The target is D,D-heptose 1,7-bisphosphate phosphatase, a bacterial enzyme that removes a phosphate from a sugar used to build lipopolysaccharide. The chain modelled here may be one domain of it.

Target sequence: MNKAVFLDRDGVINQLIVNPLTQEVESPNNPSELVILPGVIEALKKILKADYLLFIISNQPSYAKGKTSLENLFAVHDKLHSVFVENGILFSEYYYCYHHPEGIIPEYSIKCDCRKPGQKNVIDAIKKYNLDVNKSWFVGDQDMDIEFGKIAGTKTILIENELSISKRGKTNPDYFAKNLPQAVDIILKNES

The binder is a 63-residue minibinder with two helices that lie against the target.

Starting binder sequence: MSREELEAEYQALERRLKELIARRREAEARGGPEGEREALEISRQIQETIRRMQEVWWRKKRQ

Structure prediction before any mutation:
């Protein structure tokens, strides 16, 4: 069986954006806003060298909130993927949930199996890649990520990103880290 | 597929997405257990349509 590291994207791999008009913390709405966080590339290389498969599982609500176009979100991903390829980093899959673009009932949309904490994407990955969830990790910066990882049966690391403080504090992650490099050090130290 | 065929497929997916969004709004407006169930099913179709649009957009960009 294979072991995996599942990552949220925004606030873990790339920088969160503060909207200057609303002061809301957001994902990048276009490729010019995509900034890779310090040390992430080297951290991802260490994970791959330790024989983990890499996955992104990310909810991408900006189109549904009317903040940007689908094409801009596709272009953000394309830019991120190009950075990984240029650095020899191979992800097994990227799972994005764009869900209803005009979601006027957010609580109703939480019932969808494909949006975190819904388990469809992790179940699909487990089957397709023959994953051992007990040897696998979920790394995210919000309570939703920790809830998702615990339901899936992974070990969990919460990244304490300064811009996501309002989105955490109500879950019990297995570990805390200040950034992805520190999270990877924890993963490599705690392999069984 | 040619660039022209990929563009046509992308435009067809865009039309389907708009149709699905409109149908979801109608199901939500009707409400009740049946309206909610229909809206949820349409939301799954919307997700699949967007996923295919991303794949086509990528292939077109790399032509």
């Amino acid at each position: 069986m294979n072991k995996a590291v599942f990552l949220d994207r925004d606030g873990v791999i790339n920088q969160l954006i503060v909207n200057p008009l609303t002061q809301e913390v957001e994902s990048p709405n276009n490729p010019s806003e995509l900034v890779i966080l310090p040390g992430v590339i080297e951290a991802l290389k260490k994970i791959l060298k330790a024989d983990y498969l890499l996955f992104i599982i990310s909810n991408q609500p900006s189109y549904a909130k009317g903040k940007t176009s689908l094409e801009n979100l596709f272009a953000v991903h394309d830019k991120l993927h190009s950075v990984f390829v240029e650095n020899g980093i191979l992800f097994s899959e990227y799972y994005y949930c764009y869900h209803h673009p005009e979601g006027i009932i957010p609580e109703y949309s939480i019932k969808c199996d494909c949006r975190k904490p819904g388990q469809k994407n992790v179940i699909d990955a487990i089957k397709k890649y023959n994953l051992d969830v007990n040897k696998s990790w979920f790394v995210g910066d919000q309570d939703m990520d920790i809830e998702f990882g615990k339901i899936a049966g992974t070990k969990t690391i919460l990244i304490e990103n300064e811009l996501s403080i309002s989105k955490r504090g109500k879950t019990n992650p297995d570990y805390f880290a200040k950034n992805l490099p520190q999270a990877v050090d924890i993963i490599l130290k705690n392999e069984s | 597929m040619s660039r022209e065929e990929l563009e046509a497929e992308y435009q067809a997916l865009e039309r389907r997405l708009k149709e699905l969004i409109a149908r979801r709004r109608e199901a939500e407006a009707r409400g009740g257990p049946e309206g909610e169930r229909e809206a949820l099913e349409i939301s799954r179709q919307i997700q699949e349509t967007i996923r295919r649009m991303q794949e086509v957009w990528w292939r077109k960009k790399r032509q």

Every structure and every binding outcome below is computed; nothing has been measured.

At the start, the binder's second helix does most of the work. Its Ile50, Met53, Gln54 and Trp57 gather around the target's Phe74, with Leu70 and Tyr98 close by. Trp58 and Arg62 reach the target's Asp78, and Arg62 forms a salt bridge there. Further along, Gln47 hydrogen-bonds to the backbone of Tyr96 and Tyr98, and Ile46 rests on His100. The first helix adds Tyr10, which bonds to Glu71, plus Ile21 on Pro101 and Arg24 on His100. Each mutant below is compared with the reference, meaning the best design so far. Try guessing before you read each answer.

What happens to affinity for the target when glutamate 36 to methionine and isoleucine 46 to serine are introduced into the binder? Predicted affinity falls sharply, so the reference stays. Glu36 has no steady target contact, while Ile46 packs on His100. The mutant settles into no reliable pose, so its new contacts can't be read. One likely factor is that serine is too small and polar to replace isoleucine's greasy contact.

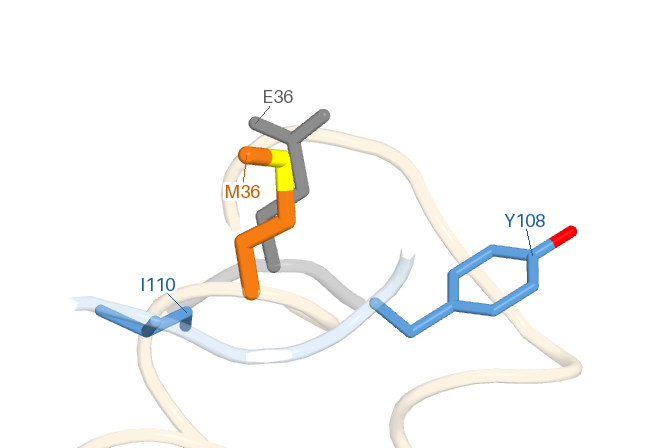
Glutamate 36 to methionine, with the old side chain gray, the new one orange, and the target's Tyr108 and Ile110 blue. Dashes in these pictures mark polar contacts in a single prediction; a bond that most other predictions lack is treated as absent in the text.

Quick sanity check on arginine 25 to tyrosine with alanine 39 to glycine: gain, loss, or wash? A predicted loss, and a plain one; the reference is unchanged. Neither original residue holds a steady contact with the target, and the model can't place the mutant with confidence. The contacts therefore don't explain this result.

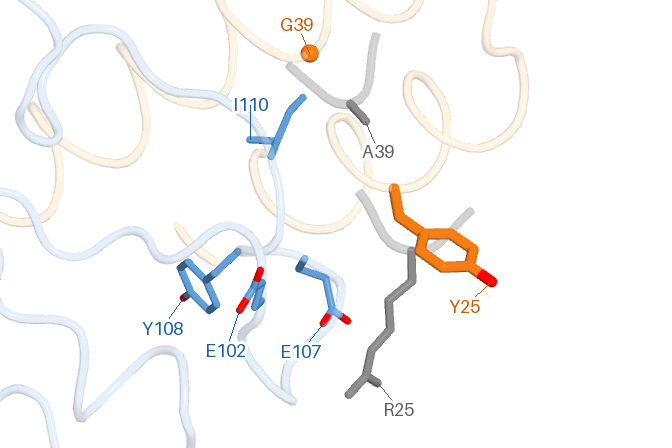
Arginine 25 to tyrosine and alanine 39 to glycine, near the target's Glu102, Glu107, Tyr108 and Ile110.

Answer with up, down, or flat: how does the variant with leucine 17 to alanine, alanine 39 to leucine and methionine 53 to glutamine affect binding? Down, by a large predicted margin, and none of the three is kept. Leu17 only grazes the target's Leu70 and Ala39 touches nothing steadily, but Met53 packs on Phe74. Glutamine is more polar than methionine, which probably suits that aromatic neighbor less well. With no dependable pose, the three changes can't be separated.

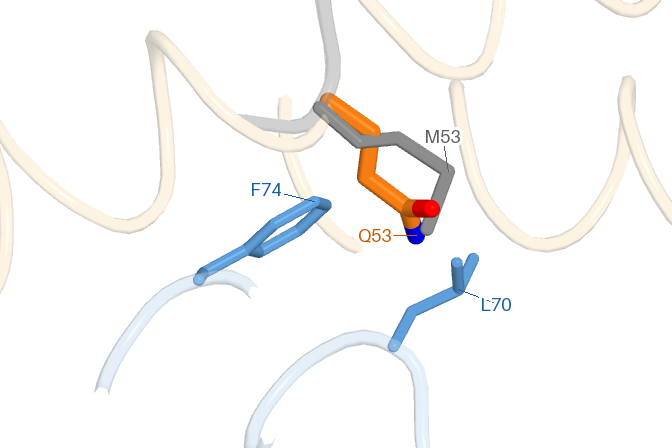
Methionine 53 to glutamine, laid onto the earlier design's pose beside the target's Leu70 and Phe74.

If isoleucine 50 to tryptophan, methionine 53 to isoleucine and glutamine 54 to glutamate went into the binder, would the complex with the target be more or less stable? Much less stable, by prediction, so the reference carries on as before. All three positions sit around Phe74. Ile50 also packs on Leu70 and Tyr98, and Gln54 hydrogen-bonds to Tyr98. Tryptophan may simply be too bulky for Ile50's place, though the mutant's uncertain pose leaves the blame shared.

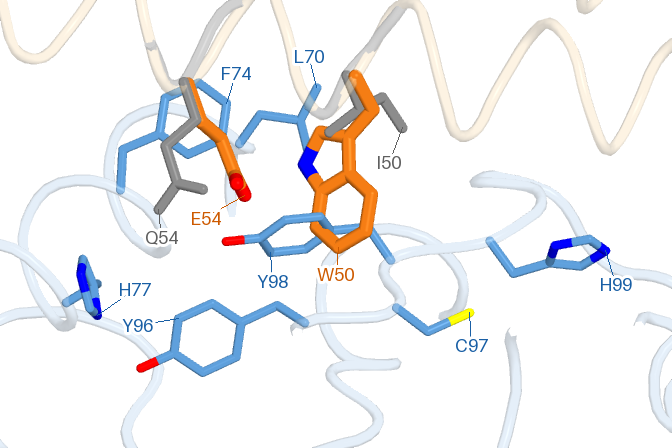
Isoleucine 50 to tryptophan and glutamine 54 to glutamate, laid onto the earlier pose near the target's Leu70, Phe74 and Tyr98.

What happens to affinity when isoleucine 21 to valine, arginine 25 to glutamate and tryptophan 57 to phenylalanine come in together? It drops a long way in the prediction, and the reference holds. Ile21 packs on the target's Pro101, Arg25 makes no steady contact, and Trp57 covers Phe74, Ala75 and Asp78. Phenylalanine is smaller than tryptophan, so it may cover that patch less fully. No clear pose emerges to confirm this.

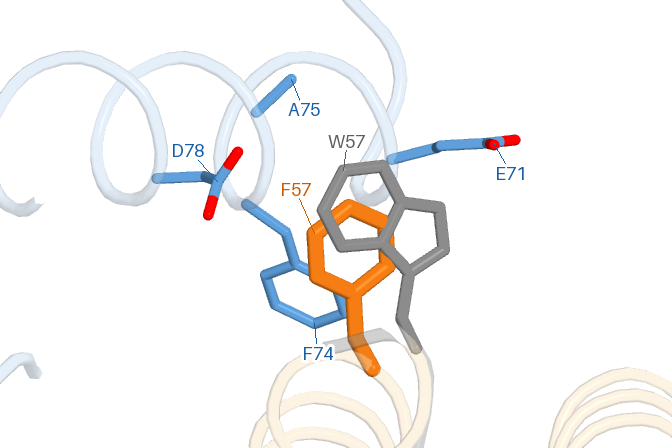
Tryptophan 57 to phenylalanine, with the target's Glu71, Phe74, Ala75 and Asp78.

Quick sanity check on leucine 40 to phenylalanine, glutamine 47 to arginine and methionine 53 to histidine: gain, loss, or wash? A large predicted loss; all three are dropped. Leu40 brushes Cys112, Gln47 bonds to the backbone of Tyr96 and Tyr98 and packs on Cys114, and Met53 sits on Phe74. Histidine is more polar than methionine, a plausible handicap against Phe74. The mutant's own contacts are too uncertain to say more.

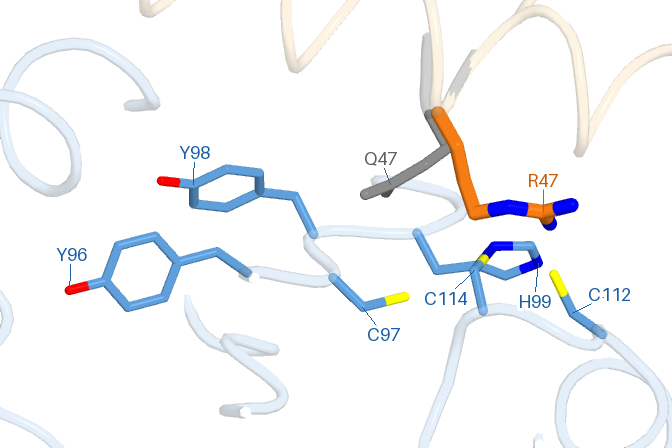
Glutamine 47 to arginine, laid onto the earlier pose near the target's Tyr96, Tyr98, Cys112 and Cys114.

Answer with up, down, or flat: how do arginine 24 to histidine and glutamine 47 to tyrosine affect binding? Up, by a plain predicted margin, and both changes join the reference. Residue 24 trades its hydrogen bond with His100 for packing on Ile110. Tyr47 gives up the backbone bonds but packs on Cys114 and Lys120 and bonds to Asn121, probably because its larger side chain reaches further. Ser43 now packs on Cys112, and Arg51 bonds to Tyr94's backbone. The pair's credit can't be divided.

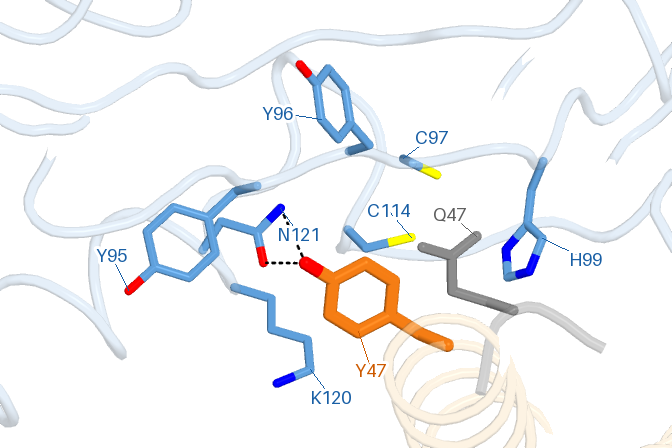
Glutamine 47 to tyrosine, with the target's Cys114, Lys120 and Asn121 among its neighbors.

If tyrosine 47 to alanine and arginine 51 to serine went into this new reference, would the complex be more or less stable? More stable, the model predicts, and both are carried forward. On paper the mutant gives up a lot: Tyr47's contacts with Cys114, Lys120 and Asn121, and Arg51's salt bridge with Glu93. The binder shifts, however, and Ser43 now hydrogen-bonds to His99 and His100, while His24 leaves Ile110. Smaller side chains may make room for this new seating.

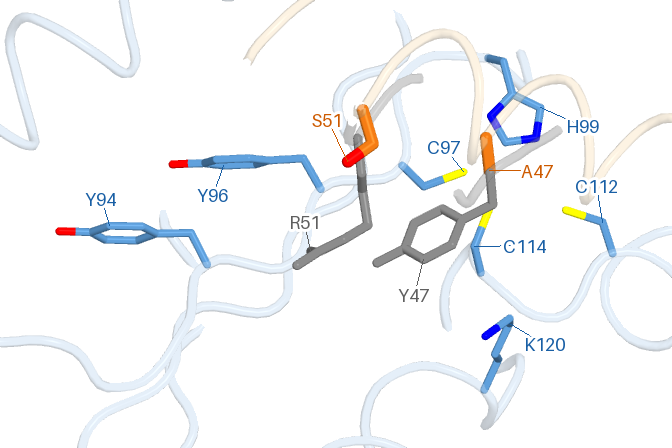
Tyrosine 47 to alanine and arginine 51 to serine, near the target's Tyr94, His99, Cys114 and Lys120.

What happens to affinity when isoleucine 21 to phenylalanine, histidine 24 to tyrosine and isoleucine 46 to methionine are introduced? Predicted affinity rises by a large step, and all three enter the reference. Before, Ile21 merely grazes Tyr63, His24 has no steady partner and Ile46 packs on His99. After another shift, Phe21 packs on Pro106, Glu107 and Ile110, Met46 on Glu107 and Ile110, and Tyr24 on Ile110 while bonding to Lys111's backbone. Leu17 and Lys18 join in at Glu107, and Leu17 also meets Tyr108. Ser43's bonds to His99 are lost. The larger side chains likely fill this surface better, as a group.

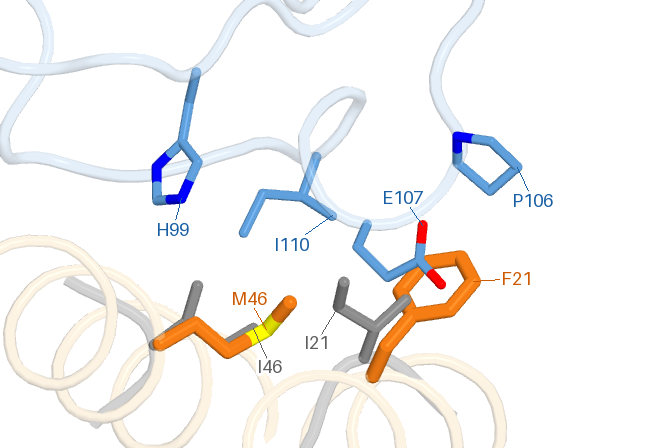
Isoleucine 21 to phenylalanine and isoleucine 46 to methionine, with the old binder laid onto the new pose by the target's His99, Pro106, Glu107 and Ile110.

Quick sanity check on phenylalanine 21 to tryptophan with glutamine 54 to aspartate: gain, loss, or wash? Loss, and a large one by prediction; the reference keeps Phe21 and Gln54. Phe21 packs on Pro106, Glu107 and Ile110, while Gln54 packs on Phe74 and Tyr98 and bonds to Tyr98. Tryptophan is bulkier and may not fit the same space. The pose is too unsure to test that, or to clear aspartate.

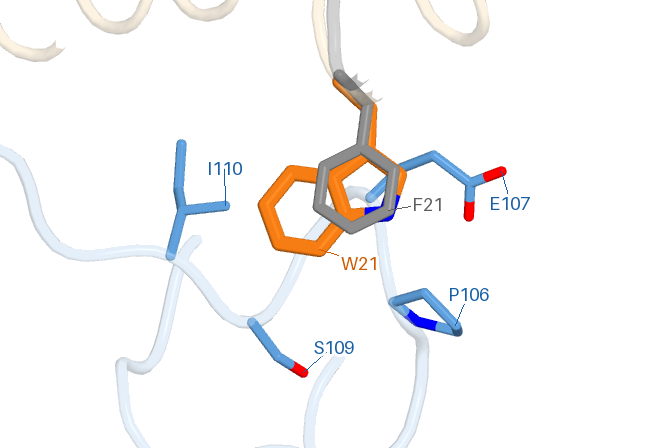
Phenylalanine 21 to tryptophan, laid onto the earlier pose near the target's Pro106, Glu107, Ser109 and Ile110.

Answer with up, down, or flat: what do phenylalanine 21 to leucine and methionine 46 to isoleucine do to binding? Down, far down in the prediction, so neither is kept. Leu21 still packs on Pro106 and Glu107 but loses Ile110. Ile46 keeps Ile110 and swaps Glu107 for His99, and Lys18 lets go of Glu107. Both new side chains probably cover less of this patch, though their effects stay tangled.

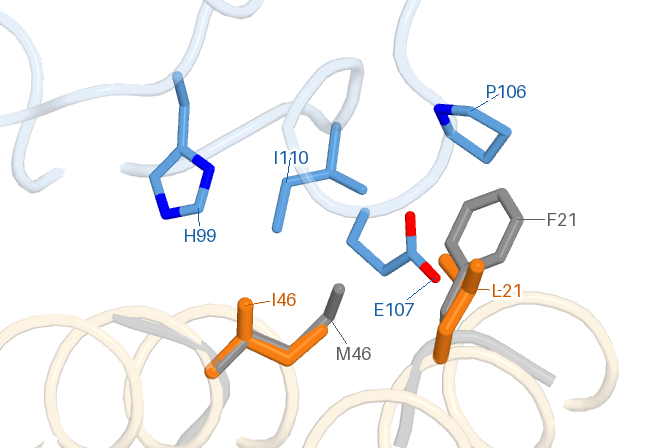
Phenylalanine 21 to leucine and methionine 46 to isoleucine, with the target's His99, Pro106, Glu107 and Ile110.

If phenylalanine 21 to isoleucine and tyrosine 24 to arginine went into the binder, would the complex be more or less stable? Far less stable, by prediction; the reference stands. Ile21 slips back to grazing Tyr63, and Arg24 bonds to His100 instead of using Ile110 and Lys111's backbone. Leu17 and Lys18 lose their contacts too. Ile50 gains Leu70 and Phe74, evidently without making up the difference. Losing two aromatic side chains here is the likely cost.

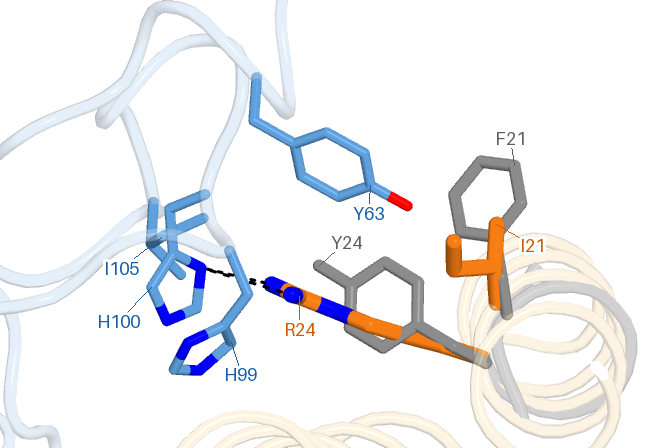
Tyrosine 24 to arginine and phenylalanine 21 to isoleucine, with the old binder laid onto the new pose near the target's Tyr63, His99, His100 and Ile105.

What happens to affinity when leucine 40 to alanine and glutamine 54 to asparagine are introduced? It falls heavily in the prediction, and both are left out. Ala40 loses Leu40's packing on Asp113. Asn54 keeps Phe74 and the hydrogen bond to Tyr98, but no longer packs on Tyr98. Both replacements are shorter, which may explain the lost contacts. Lys18 also leaves Glu107, and Tyr24 loses its bond to Lys111's backbone.

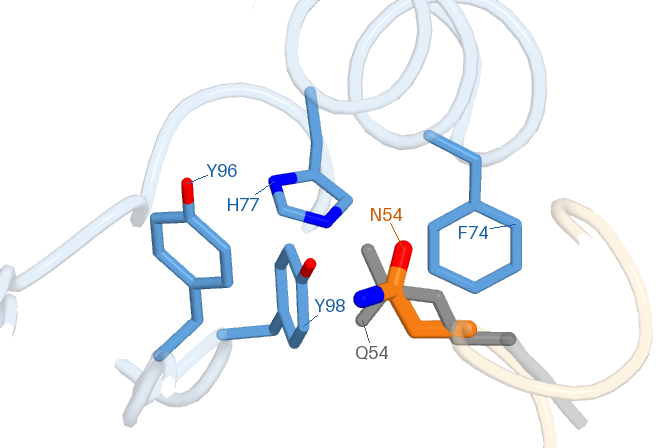
Glutamine 54 to asparagine, with the target's Phe74, His77, Tyr96 and Tyr98.

Quick sanity check on tyrosine 10 to lysine with leucine 40 to valine: gain, loss, or wash? A wash, as predicted, so the reference is left alone. Lys10 drops the hydrogen bond to Glu71 and finds no steady partner, despite its opposite charge. Val40 only skims Asp113, while Trp57 picks up Asp78. Those lost contacts appear to matter little, or to be offset.

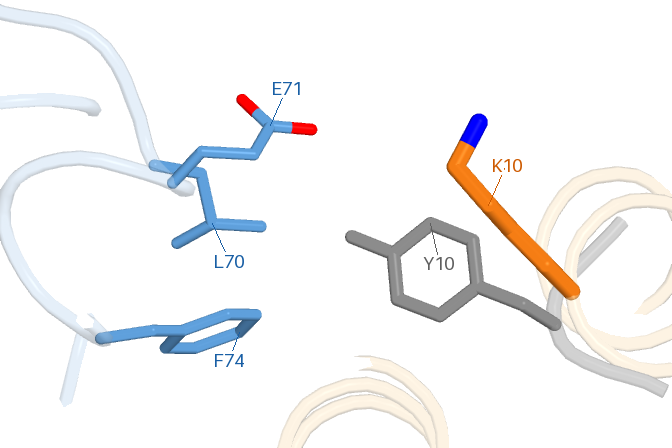
Tyrosine 10 to lysine, with the target's Leu70, Glu71 and Phe74.

Answer with up, down, or flat: how does the variant with serine 43 to methionine, methionine 46 to tryptophan and alanine 47 to tyrosine affect binding? Down, by a large predicted margin, and the reference is retained. Yet new contacts abound: Met43 adds Ile110, Trp46 packs on His99 and Tyr108, and Tyr47 reaches His99, Cys114, Lys120 and Asp113. The cost is Met46's hold on Glu107 and Ile110, along with Leu17's contacts and Leu40's packing on Asp113. Three larger side chains side by side may crowd the helix out of its better seating.

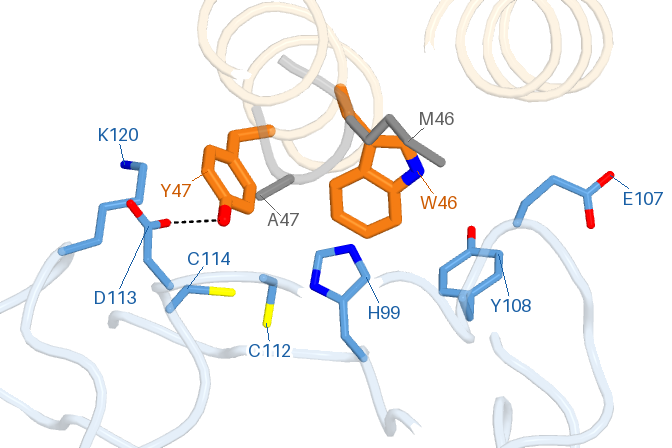
Methionine 46 to tryptophan and alanine 47 to tyrosine, among the target's His99, Glu107, Tyr108, Asp113 and Lys120.

The best design overall is therefore the reference carrying Phe21, Tyr24, Met46, Ala47 and Ser51, predicted to bind far better than the starting binder.

Final binder sequence: MSREELEAEYQALERRLKELFARYREAEARGGPEGEREALEISRQMAETISRMQEVWWRKKRQ

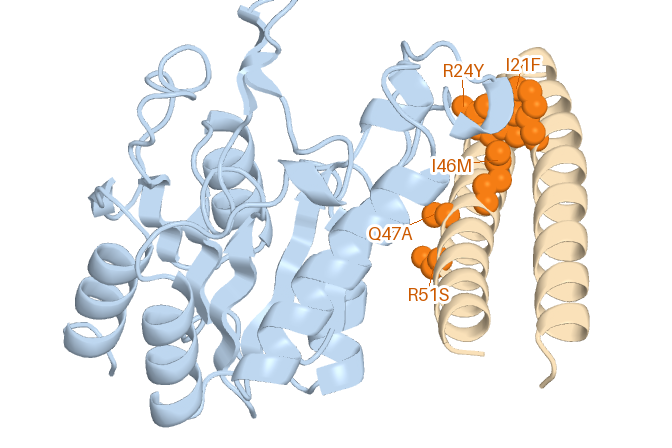
The whole final complex, target pale blue and binder pale orange, with the side chains that differ from the start as orange spheres.

So what does this target want from a binder? The predictions favor a first helix that places an aromatic side chain at 21 against Pro106, Glu107 and Ile110, and tyrosine at 24 against Ile110 and Lys111's backbone. Tryptophan, leucine and isoleucine at 21 all accompany large losses, though always with a partner change. On the second helix they favor methionine at 46 and a small residue at 47 in this seating; tyrosine at 47 helps only in an earlier one.

Around Phe74 and Tyr98, keep Ile50, Gln54 and Trp57. Shortening Gln54 or giving it a negative charge goes with large losses, again in combinations. Met53 is also safest unchanged, since glutamine, isoleucine and histidine all appear in mutants that fall badly. Leu40 seems to tolerate valine, but alanine and phenylalanine come with steep drops. Tyr10's bond to Glu71 looks dispensable.

Positive charges suit the acidic spots: in the final model Arg44 pairs with Asp113, and Lys61 and Arg62 with Asp78, though none of these is tested by a change. Above all, avoid judging a change by its new contacts alone, because the predictions favor side chains that keep both helices well seated.